Target, a HEPN domain-containing protein: MTQYKEEDYINYRIERARETILEVQTHIENEFWNTAINRMYYACFYAVSALLFKNNIEVASHSGIRNKFGEVFVKTGIINREIAKHYTDLFEKRQKGDYNDFFDYDEETVLRLFPKSQQFIDIIEKALQQ

Starting minibinder, 63 residues: PEHERLVEAMKTAPPSERDALHLRFIRLIRSAIKSGEEPDEEMLKMVEGLDEFEEVRNERESQ

Backbone model:
């Protein structure tokens, strides 16, 4: 019987992050800018949730996850504050895009945020390995 | 089993109850890992559903 380990679940979650960030390319190609922002947020969210899970942090809400990420990894210097600002920016943009029927993000914003989202996930995955 | 009840509860839960449901699923996953058992595939799907369910939550609170 193959024993399932914590690292198997963490890898599952980070793989979901990678799959989700790859989907953003399709949304960019189809000019679905708000969806692209939404999926960038969730890709980063899956990576952060994996990091919190590895550190035995039980939290369910999106705001709780962001607050714990800041408290445990950003204030302590484990994750750079400039990188962490990207997550906060996506968090706020996802909420604005979801709650405001008349607000649409544009191509320039999405193309600026996409490489930062890829970088964010790389940094979180590197932190998971330590 | 409890995860099946949690799945049904998730579909109709008000915002105030969804965080508690999410935590219960997370705890079920930790329990399975402690036993060396792979988490049930439905359980994994439910955590993902709860993650994304919050995404649209506030737009639907107008009911």
């Amino acid at each position: 019987m193959t024993q399932y380990k914590e690292e198997d679940y963490i890898n599952y979650r980070i793989e979901r992050a990678r799959e989700t960030i790859l989907e953003v390319q399709t949304h960019i190609e189809n000019e679905f800018w708000n969806t692209a922002i939404n999926r960038m947020y969730y890709a980063c969210f899956y990576a952060v949730s994996a990091l919190l899970f590895k550190n035995n942090i039980e939290v369910a809400s999106h705001s709780g996850i962001r607050n714990k990420f800041g408290e445990v990894f950003v204030k302590t210097g484990i994750i750079n504050r400039e990188i962490a600002k990207h997550y906060t920016d996506l968090f706020e943009k996802r909420q604005k895009g979801d709650y405001n029927d008349f607000f649409d993000y544009d191509e320039e914003t999405v193309l600026r945020l996409f490489p930062k989202s890829q970088q964010f996930i790389d940094i979180i995955e590197k932190a998971l390995q330590q | 089993p409890e995860h099946e009840r949690l799945v049904e509860a998730m579909k109709t839960a008000p915002p105030s109850e969804r965080d508690a449901l999410h935590l219960r699923f997370i705890r079920l996953i930790r329990s399975a890992i402690k036993s060396g058992e792979e988490p049930d595939e439905e359980m994994l799907k439910m955590v993902e559903g709860l993650d994304e369910f919050e995404e649209v939550r506030n737009e639907r609170e107008s009911q």

The site on the target combines aromatic residues (Tyr4, Tyr9, Tyr12, Phe53), a basic patch (Arg13, Arg16, Arg39) and a loop carrying Glu58, Val59 and Ala60. The binder's second helix lays Ile26, Ile29 and Ile33 against the aromatic surface and pairs Arg27 and Arg30 with target Glu58. Its third helix brings Glu48, Asp51 and Glu52 to the basic patch.

All structures and binding effects here are computed predictions, and experiments might show otherwise. Each mutant is built from the best design so far, called the template, and compared with it. Swaps are always in the binder.

The first mutant combines Ile29Tyr with Glu38Gln and ranks worse. In the template, Ile29 rests against target Tyr9, and the loop residue Glu38 against target Tyr4. The mutant cannot be placed reliably on the target, so its contacts offer no explanation.

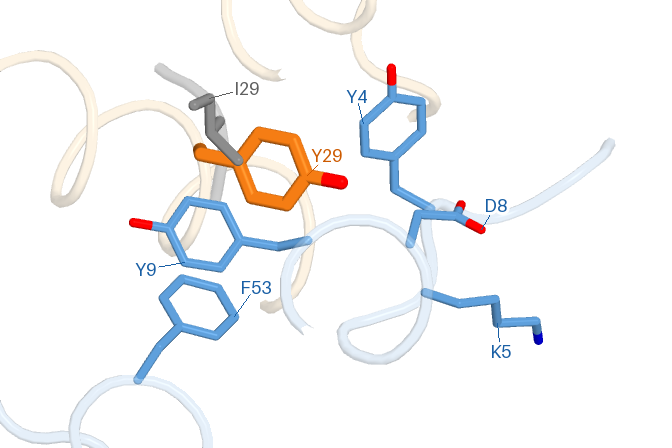
Ile29Tyr near target Tyr4, Tyr9 and Phe53, with the old side chain in gray, the new one in orange and target residues in blue. Here and below, any dashes link polar atoms that lie close in one sampled model; the discussion ignores those that don't recur across predictions.

His22Arg, in the second helix, is predicted to improve binding. Histidine simply leans on target Ala60, whereas arginine hydrogen-bonds to the backbone of Val59 and Ala60, and binder Asp19 now meets Ala60 too. Arginine's long reach and hydrogen-bond donors suit an exposed loop backbone, which apparently outweighs the nearby positive charge of target Arg13. This mutant becomes the template.

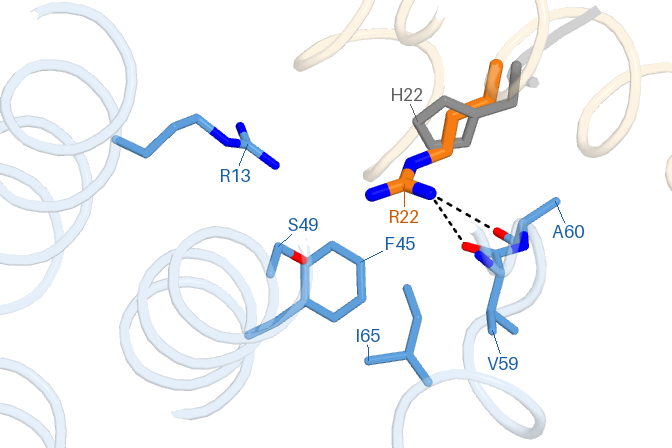
His22Arg with target Arg13, Ser49, Val59 and Ala60.

Val47Phe, in the third helix, leaves the ranking essentially unchanged. Valine only grazes target Tyr9 and Arg13, and phenylalanine only grazes Tyr9, so in this pose the position seems too peripheral to matter. The template keeps valine.

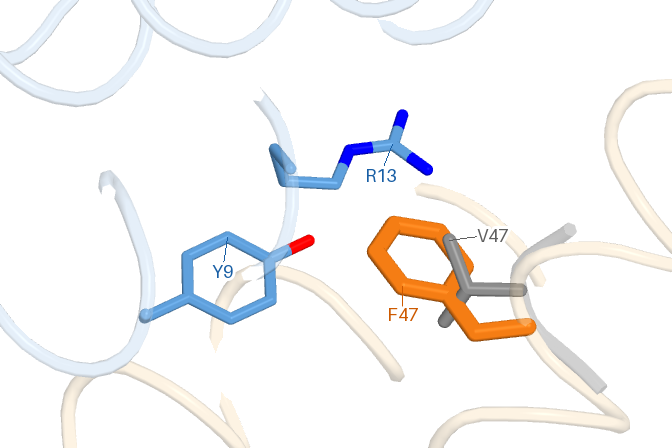
Val47Phe beside target Tyr9 and Arg13.

Together, Ala32Gly and Leu44Glu rank far worse. Ala32 has no lasting contact with the target, while Leu44 lies against target Tyr9 and Tyr12. No dependable pose emerges for the mutant. Glycine may loosen the second helix, and a carboxylate may be unwelcome against the rings, but the two effects cannot be separated.

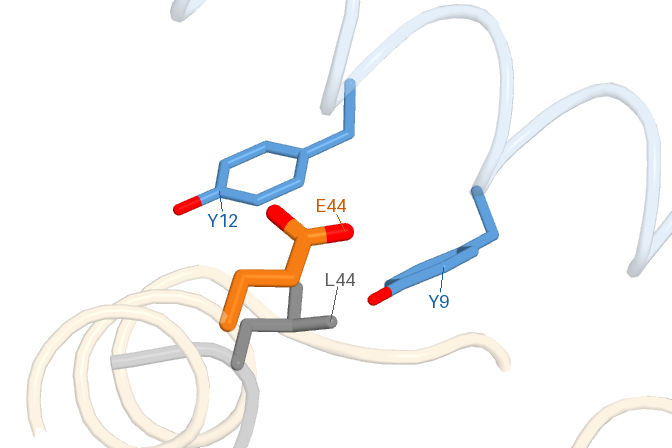
Leu44Glu with target Tyr9 and Tyr12.

Leu44Tyr is predicted to impair binding. Tyrosine touches target Tyr9 and Tyr12 as leucine does, but the binder moves and its Gly36 loses a backbone hydrogen bond to target Tyr4. The larger side chain may fit only at the expense of contacts elsewhere.

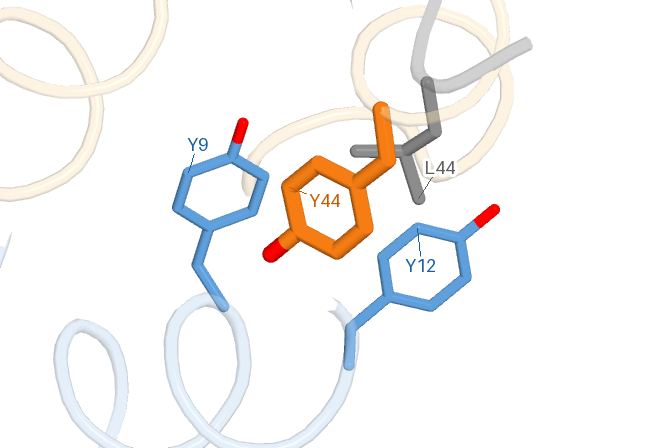
Leu44Tyr next to target Tyr9 and Tyr12.

With Ile29Thr and Glu61Ile, the design ranks worse. Threonine still meets target Tyr9, but isoleucine at 61, late in the third helix, gives up the glutamate's contact with target Thr35. The binder repositions: its Val47 reaches target Arg13, while its Ile33, Gly36 and Pro39 all let go of target Tyr4. That release may be the cost, though either swap could cause it.

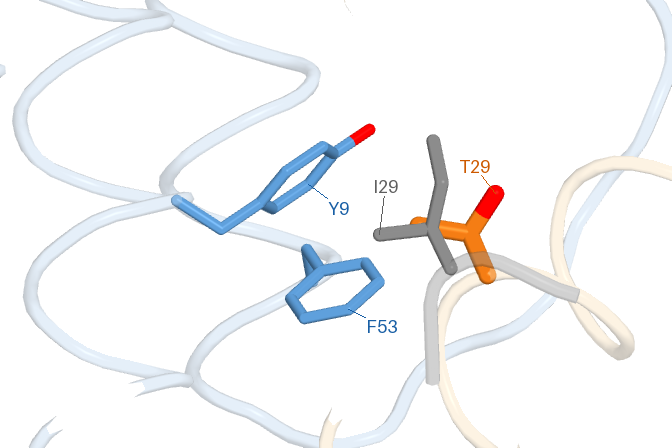
Ile29Thr with target Tyr9 and Phe53.

Pairing Ile33Leu with Glu48Arg is predicted to improve binding greatly. Leucine at 33 keeps the same target neighbors: Tyr4, Lys5, Glu6, Tyr9 and Phe53. Position 48 trades a salt bridge with target Arg16 for contact with target Tyr12, a ring against which arginine's long chain and flat end can lie well.

The binder also settles differently. Its Arg22 hydrogen-bonds to target Ser49, and its Asp40 meets target Gln3 and bonds to the backbone of Tyr4. Binder Gly36 and Pro39 leave target Tyr4, and binder Leu44 leaves target Tyr9. The gain may come from this new seating, and neither swap can be credited alone. Both enter the template.

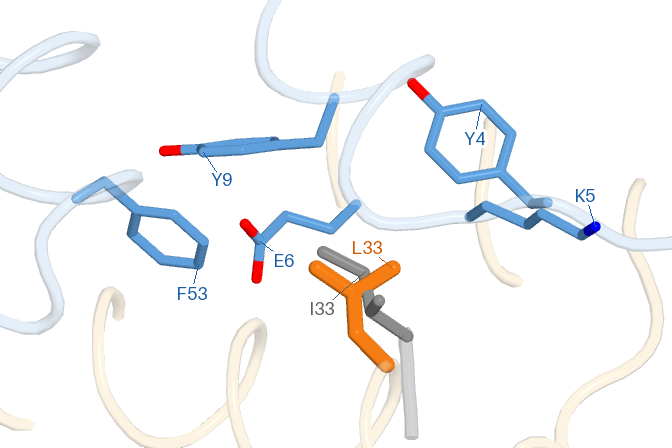
Ile33Leu among target Tyr4, Lys5, Glu6, Tyr9 and Phe53.

On this template, Phe25Leu with Val47Phe ranks far worse. Position 25 makes no stable target contact with either side chain. Val47 now sits among target Tyr4, Tyr9 and Tyr12, as does its replacement. Although some new polar contacts form, binder Arg22 loses target Ser49 and binder Ile26 loses target Phe53, suggesting a disturbed fit along the second helix.

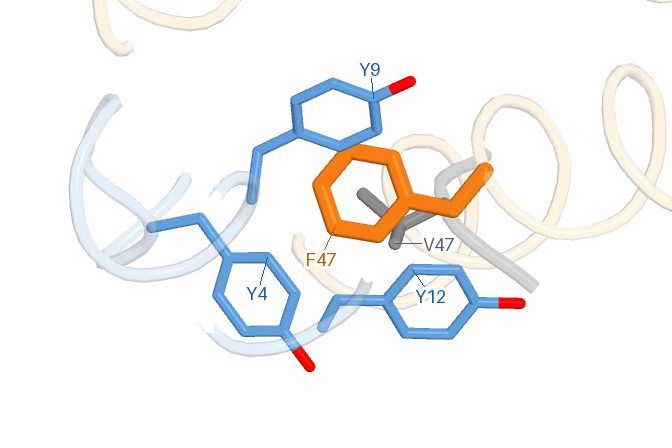
Val47Phe with target Tyr4, Tyr9 and Tyr12.

Leu50Glu, in the third helix, is predicted to impair binding severely. Leucine lies against target Tyr9 and Arg13, and the mutant has no trustworthy pose. Glutamate could in principle pair with the arginine, but losing the nonpolar contact probably matters more.

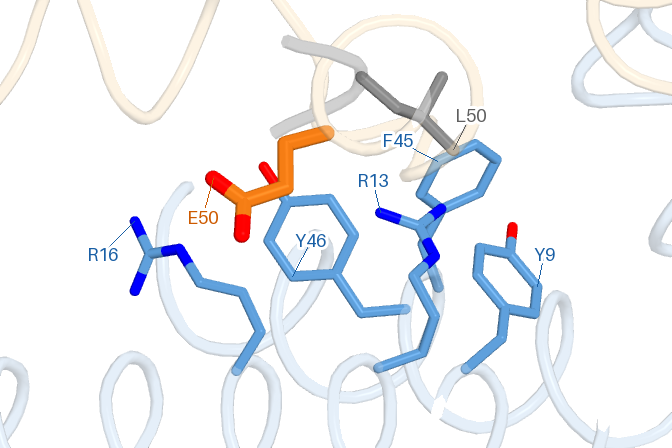
Leu50Glu laid onto the template's pose, with target Tyr9, Arg13, Arg16, Phe45 and Tyr46.

Combining Val47Phe and Leu50Glu gives a mutant that ranks worse. Phe47 retains valine's tyrosine neighbors, and Glu50 here hydrogen-bonds to target Tyr9 and forms a salt bridge with target Arg13. However, binder Glu54 loses its own bridge to Arg13, and binder Asp40 its bond to target Tyr4, so the new pairings may merely replace old ones. The contacts do not make clear why the penalty is milder than for Leu50Glu alone.

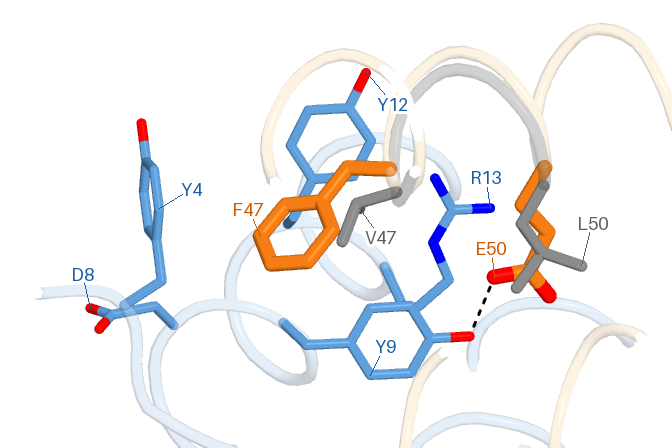
Val47Phe and Leu50Glu near target Tyr4, Tyr9, Tyr12 and Arg13.

Leu23Lys plus Ile29Phe, both in the second helix, ranks far worse. In the template, Leu23 touches target Glu58, and Ile29 fits against target Tyr9 and Phe53. Phenylalanine might crowd those rings, but the mutant's placement is too uncertain to tell, and the lysine may share the blame.

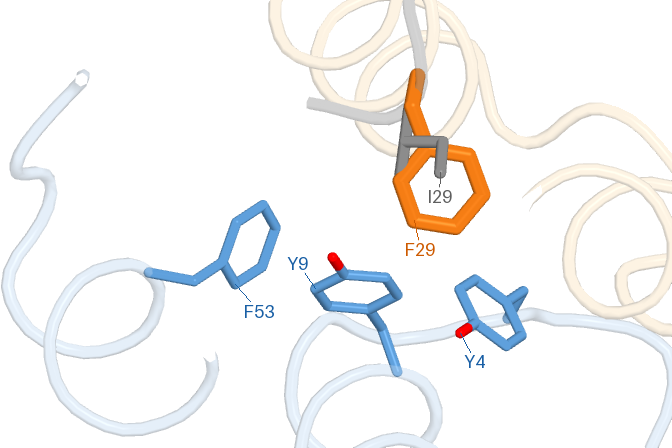
Ile29Phe with target Tyr4, Tyr9 and Phe53.

The swaps Asp51Phe and Glu54Ile together are predicted to impair binding sharply. The template's Asp51 forms a salt bridge with target Arg16 and touches Tyr12, while its Glu54 bridges to target Arg13 and touches Tyr46. The mutant finds no reliable pose, plausibly because hydrophobic side chains cannot offset the charge of the basic patch.

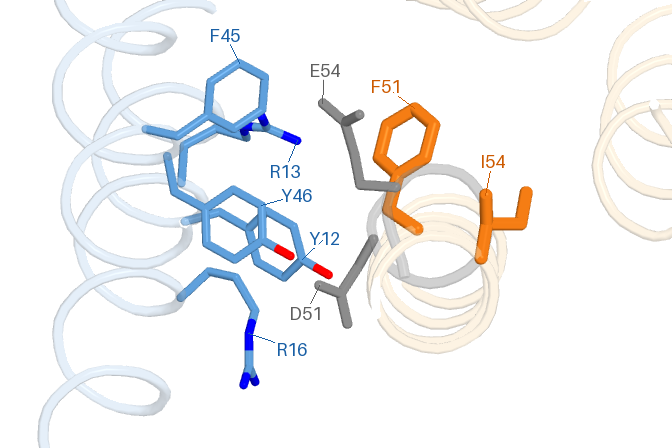
Asp51Phe and Glu54Ile with target Tyr12, Arg13, Arg16 and Tyr46.

Val47Phe by itself ranks far worse on the current template. The ring keeps contact with target Tyr4, Tyr9 and Tyr12, but binder Ile29 and Leu33 come off target Phe53, and binder Arg22 loses target Ser49. Gains elsewhere, including a salt bridge from binder Arg30 to target Glu6, evidently do not compensate. A previously neutral swap has become costly, probably because position 47 has moved from the rim into the interface.

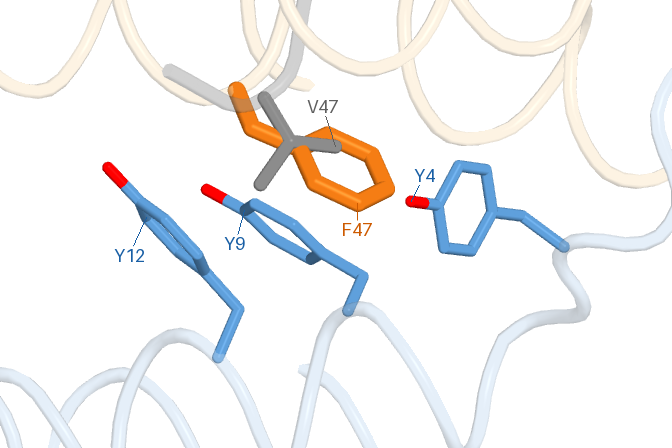
Val47Phe among target Tyr4, Tyr9 and Tyr12.

A mutant carrying Leu23Ile and Asn58Gln ranks far worse. Isoleucine extends the contact at 23 from target Glu58 to Val59 and Ala60, but glutamine, one carbon longer than asparagine, loses the third helix's hydrogen bond from position 58 to target Tyr42. The binder shifts, breaking contacts with target Ser49, Phe53 and Gln3. These losses seem to outweigh the added packing, whichever swap causes them.

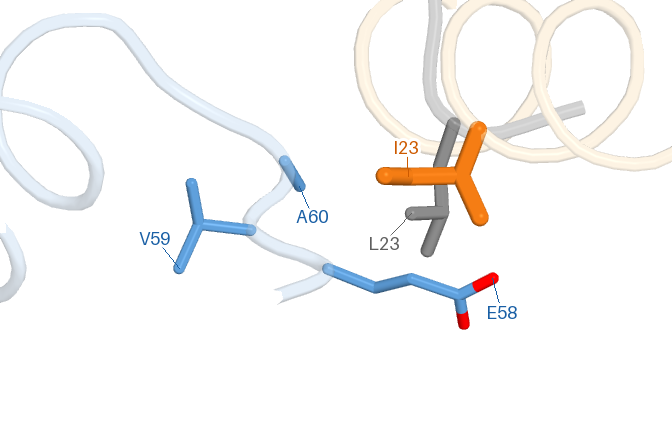
Leu23Ile beside target Glu58, Val59 and Ala60.

Val47Ile is predicted to impair binding strongly. Isoleucine holds on to target Tyr9 and Tyr12 but not Tyr4. Binder Asp40 also loses its bond to that tyrosine, while binder Arg22 and Ile29 part from target Ser49 and Phe53, respectively. Even one extra carbon appears hard to accommodate here.

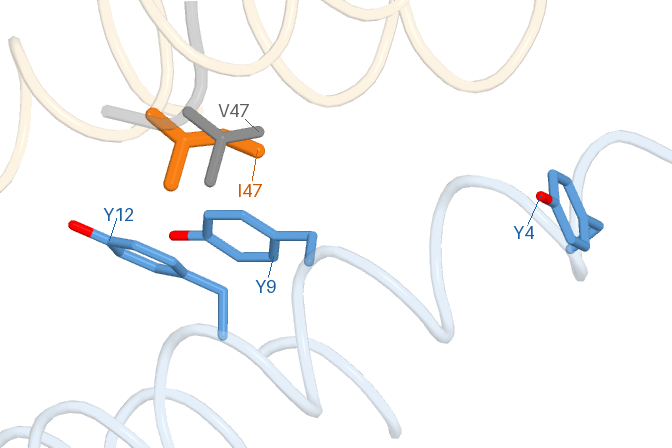
Val47Ile with target Tyr4, Tyr9 and Tyr12.

With Val47His, the design ranks far worse. Histidine preserves valine's contacts and adds a hydrogen bond to target Tyr4, yet binder Arg22 and Ile29 again lose target Ser49 and Phe53. The same losses follow each single swap at 47 on this template, which suggests that extra bulk there unseats the second helix.

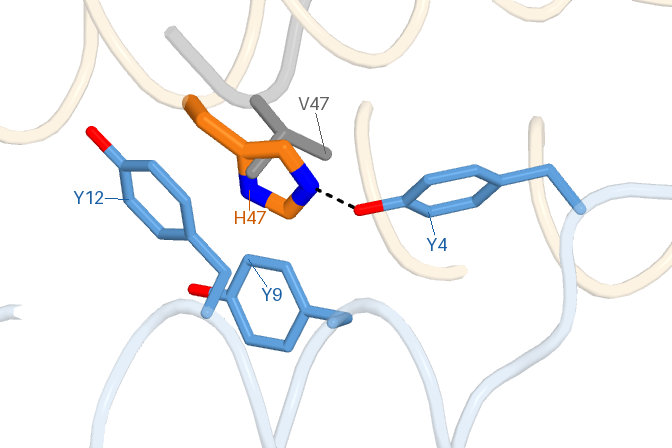
Val47His near target Tyr4, Tyr9 and Tyr12.

Gly36Phe, in the loop between the second and third helices, is predicted to impair binding greatly. Glycine's backbone hydrogen bond to target Gln3 gives way to contact between phenylalanine and target Met1. The pose changes, separating binder Arg22 from target Ser49 and binder Ile26 from target Phe53. The loop may depend on glycine's small size or backbone freedom.

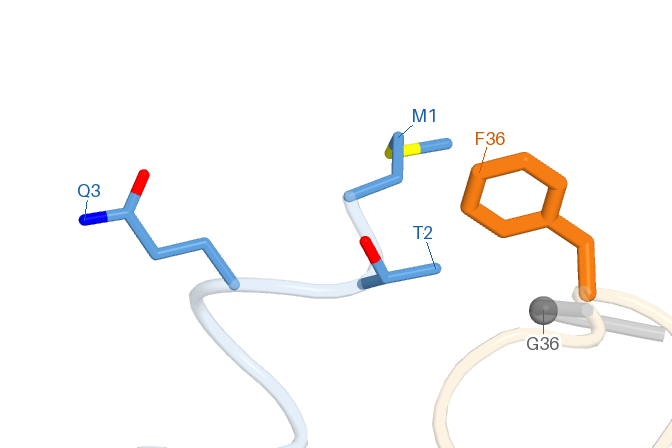
Gly36Phe with target Met1, Thr2 and Gln3.

The best design overall carries His22Arg, Ile33Leu and Glu48Arg. It ranks far better than the start, and its interface is predicted with confidence.

Final sequence: PEHERLVEAMKTAPPSERDALRLRFIRLIRSALKSGEEPDEEMLKMVRGLDEFEEVRNERESQ

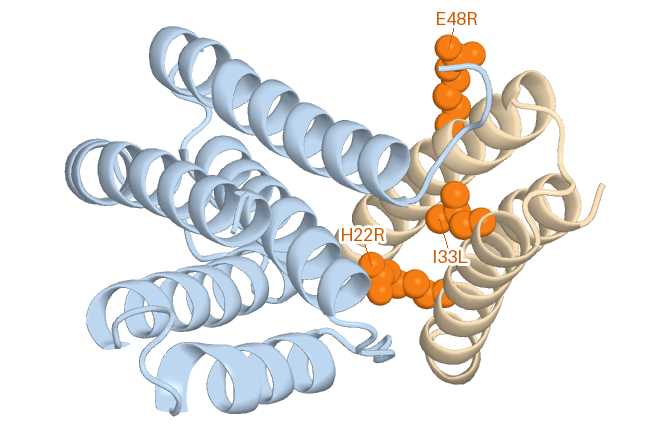
The whole final complex, with the target in pale blue, the binder in pale orange and the side chains that differ from the start as orange spheres.

Against this target, the predictions favor a binder that covers the aromatic surface with aliphatic side chains: Ile26, Ile29 and Leu33 around target Phe53, and Leu44, Val47 and Leu50 along target Tyr4, Tyr9 and Tyr12. Around that core they favor arginines, at 22 for a hydrogen bond to target Ser49, at 27 and 30 for target Glu58, and at 48 against target Tyr12, though the last is seen only together with Leu33. Acidic side chains at 51, 54 and 55 match the target's basic patch. Binder Gly36 and Asp40 hold the target's N-terminal segment, and binder Asn58 and Glu61 bond to target Tyr42.

The predictions disfavor side chains larger than valine at 47 once it lies among the tyrosines, as well as glutamate at 50, tyrosine at 44 in the earlier pose, a bulky ring at 36, and hydrophobic replacement of the acid pair at 51 and 54. A new local contact is expected to help only if the binder as a whole stays well seated.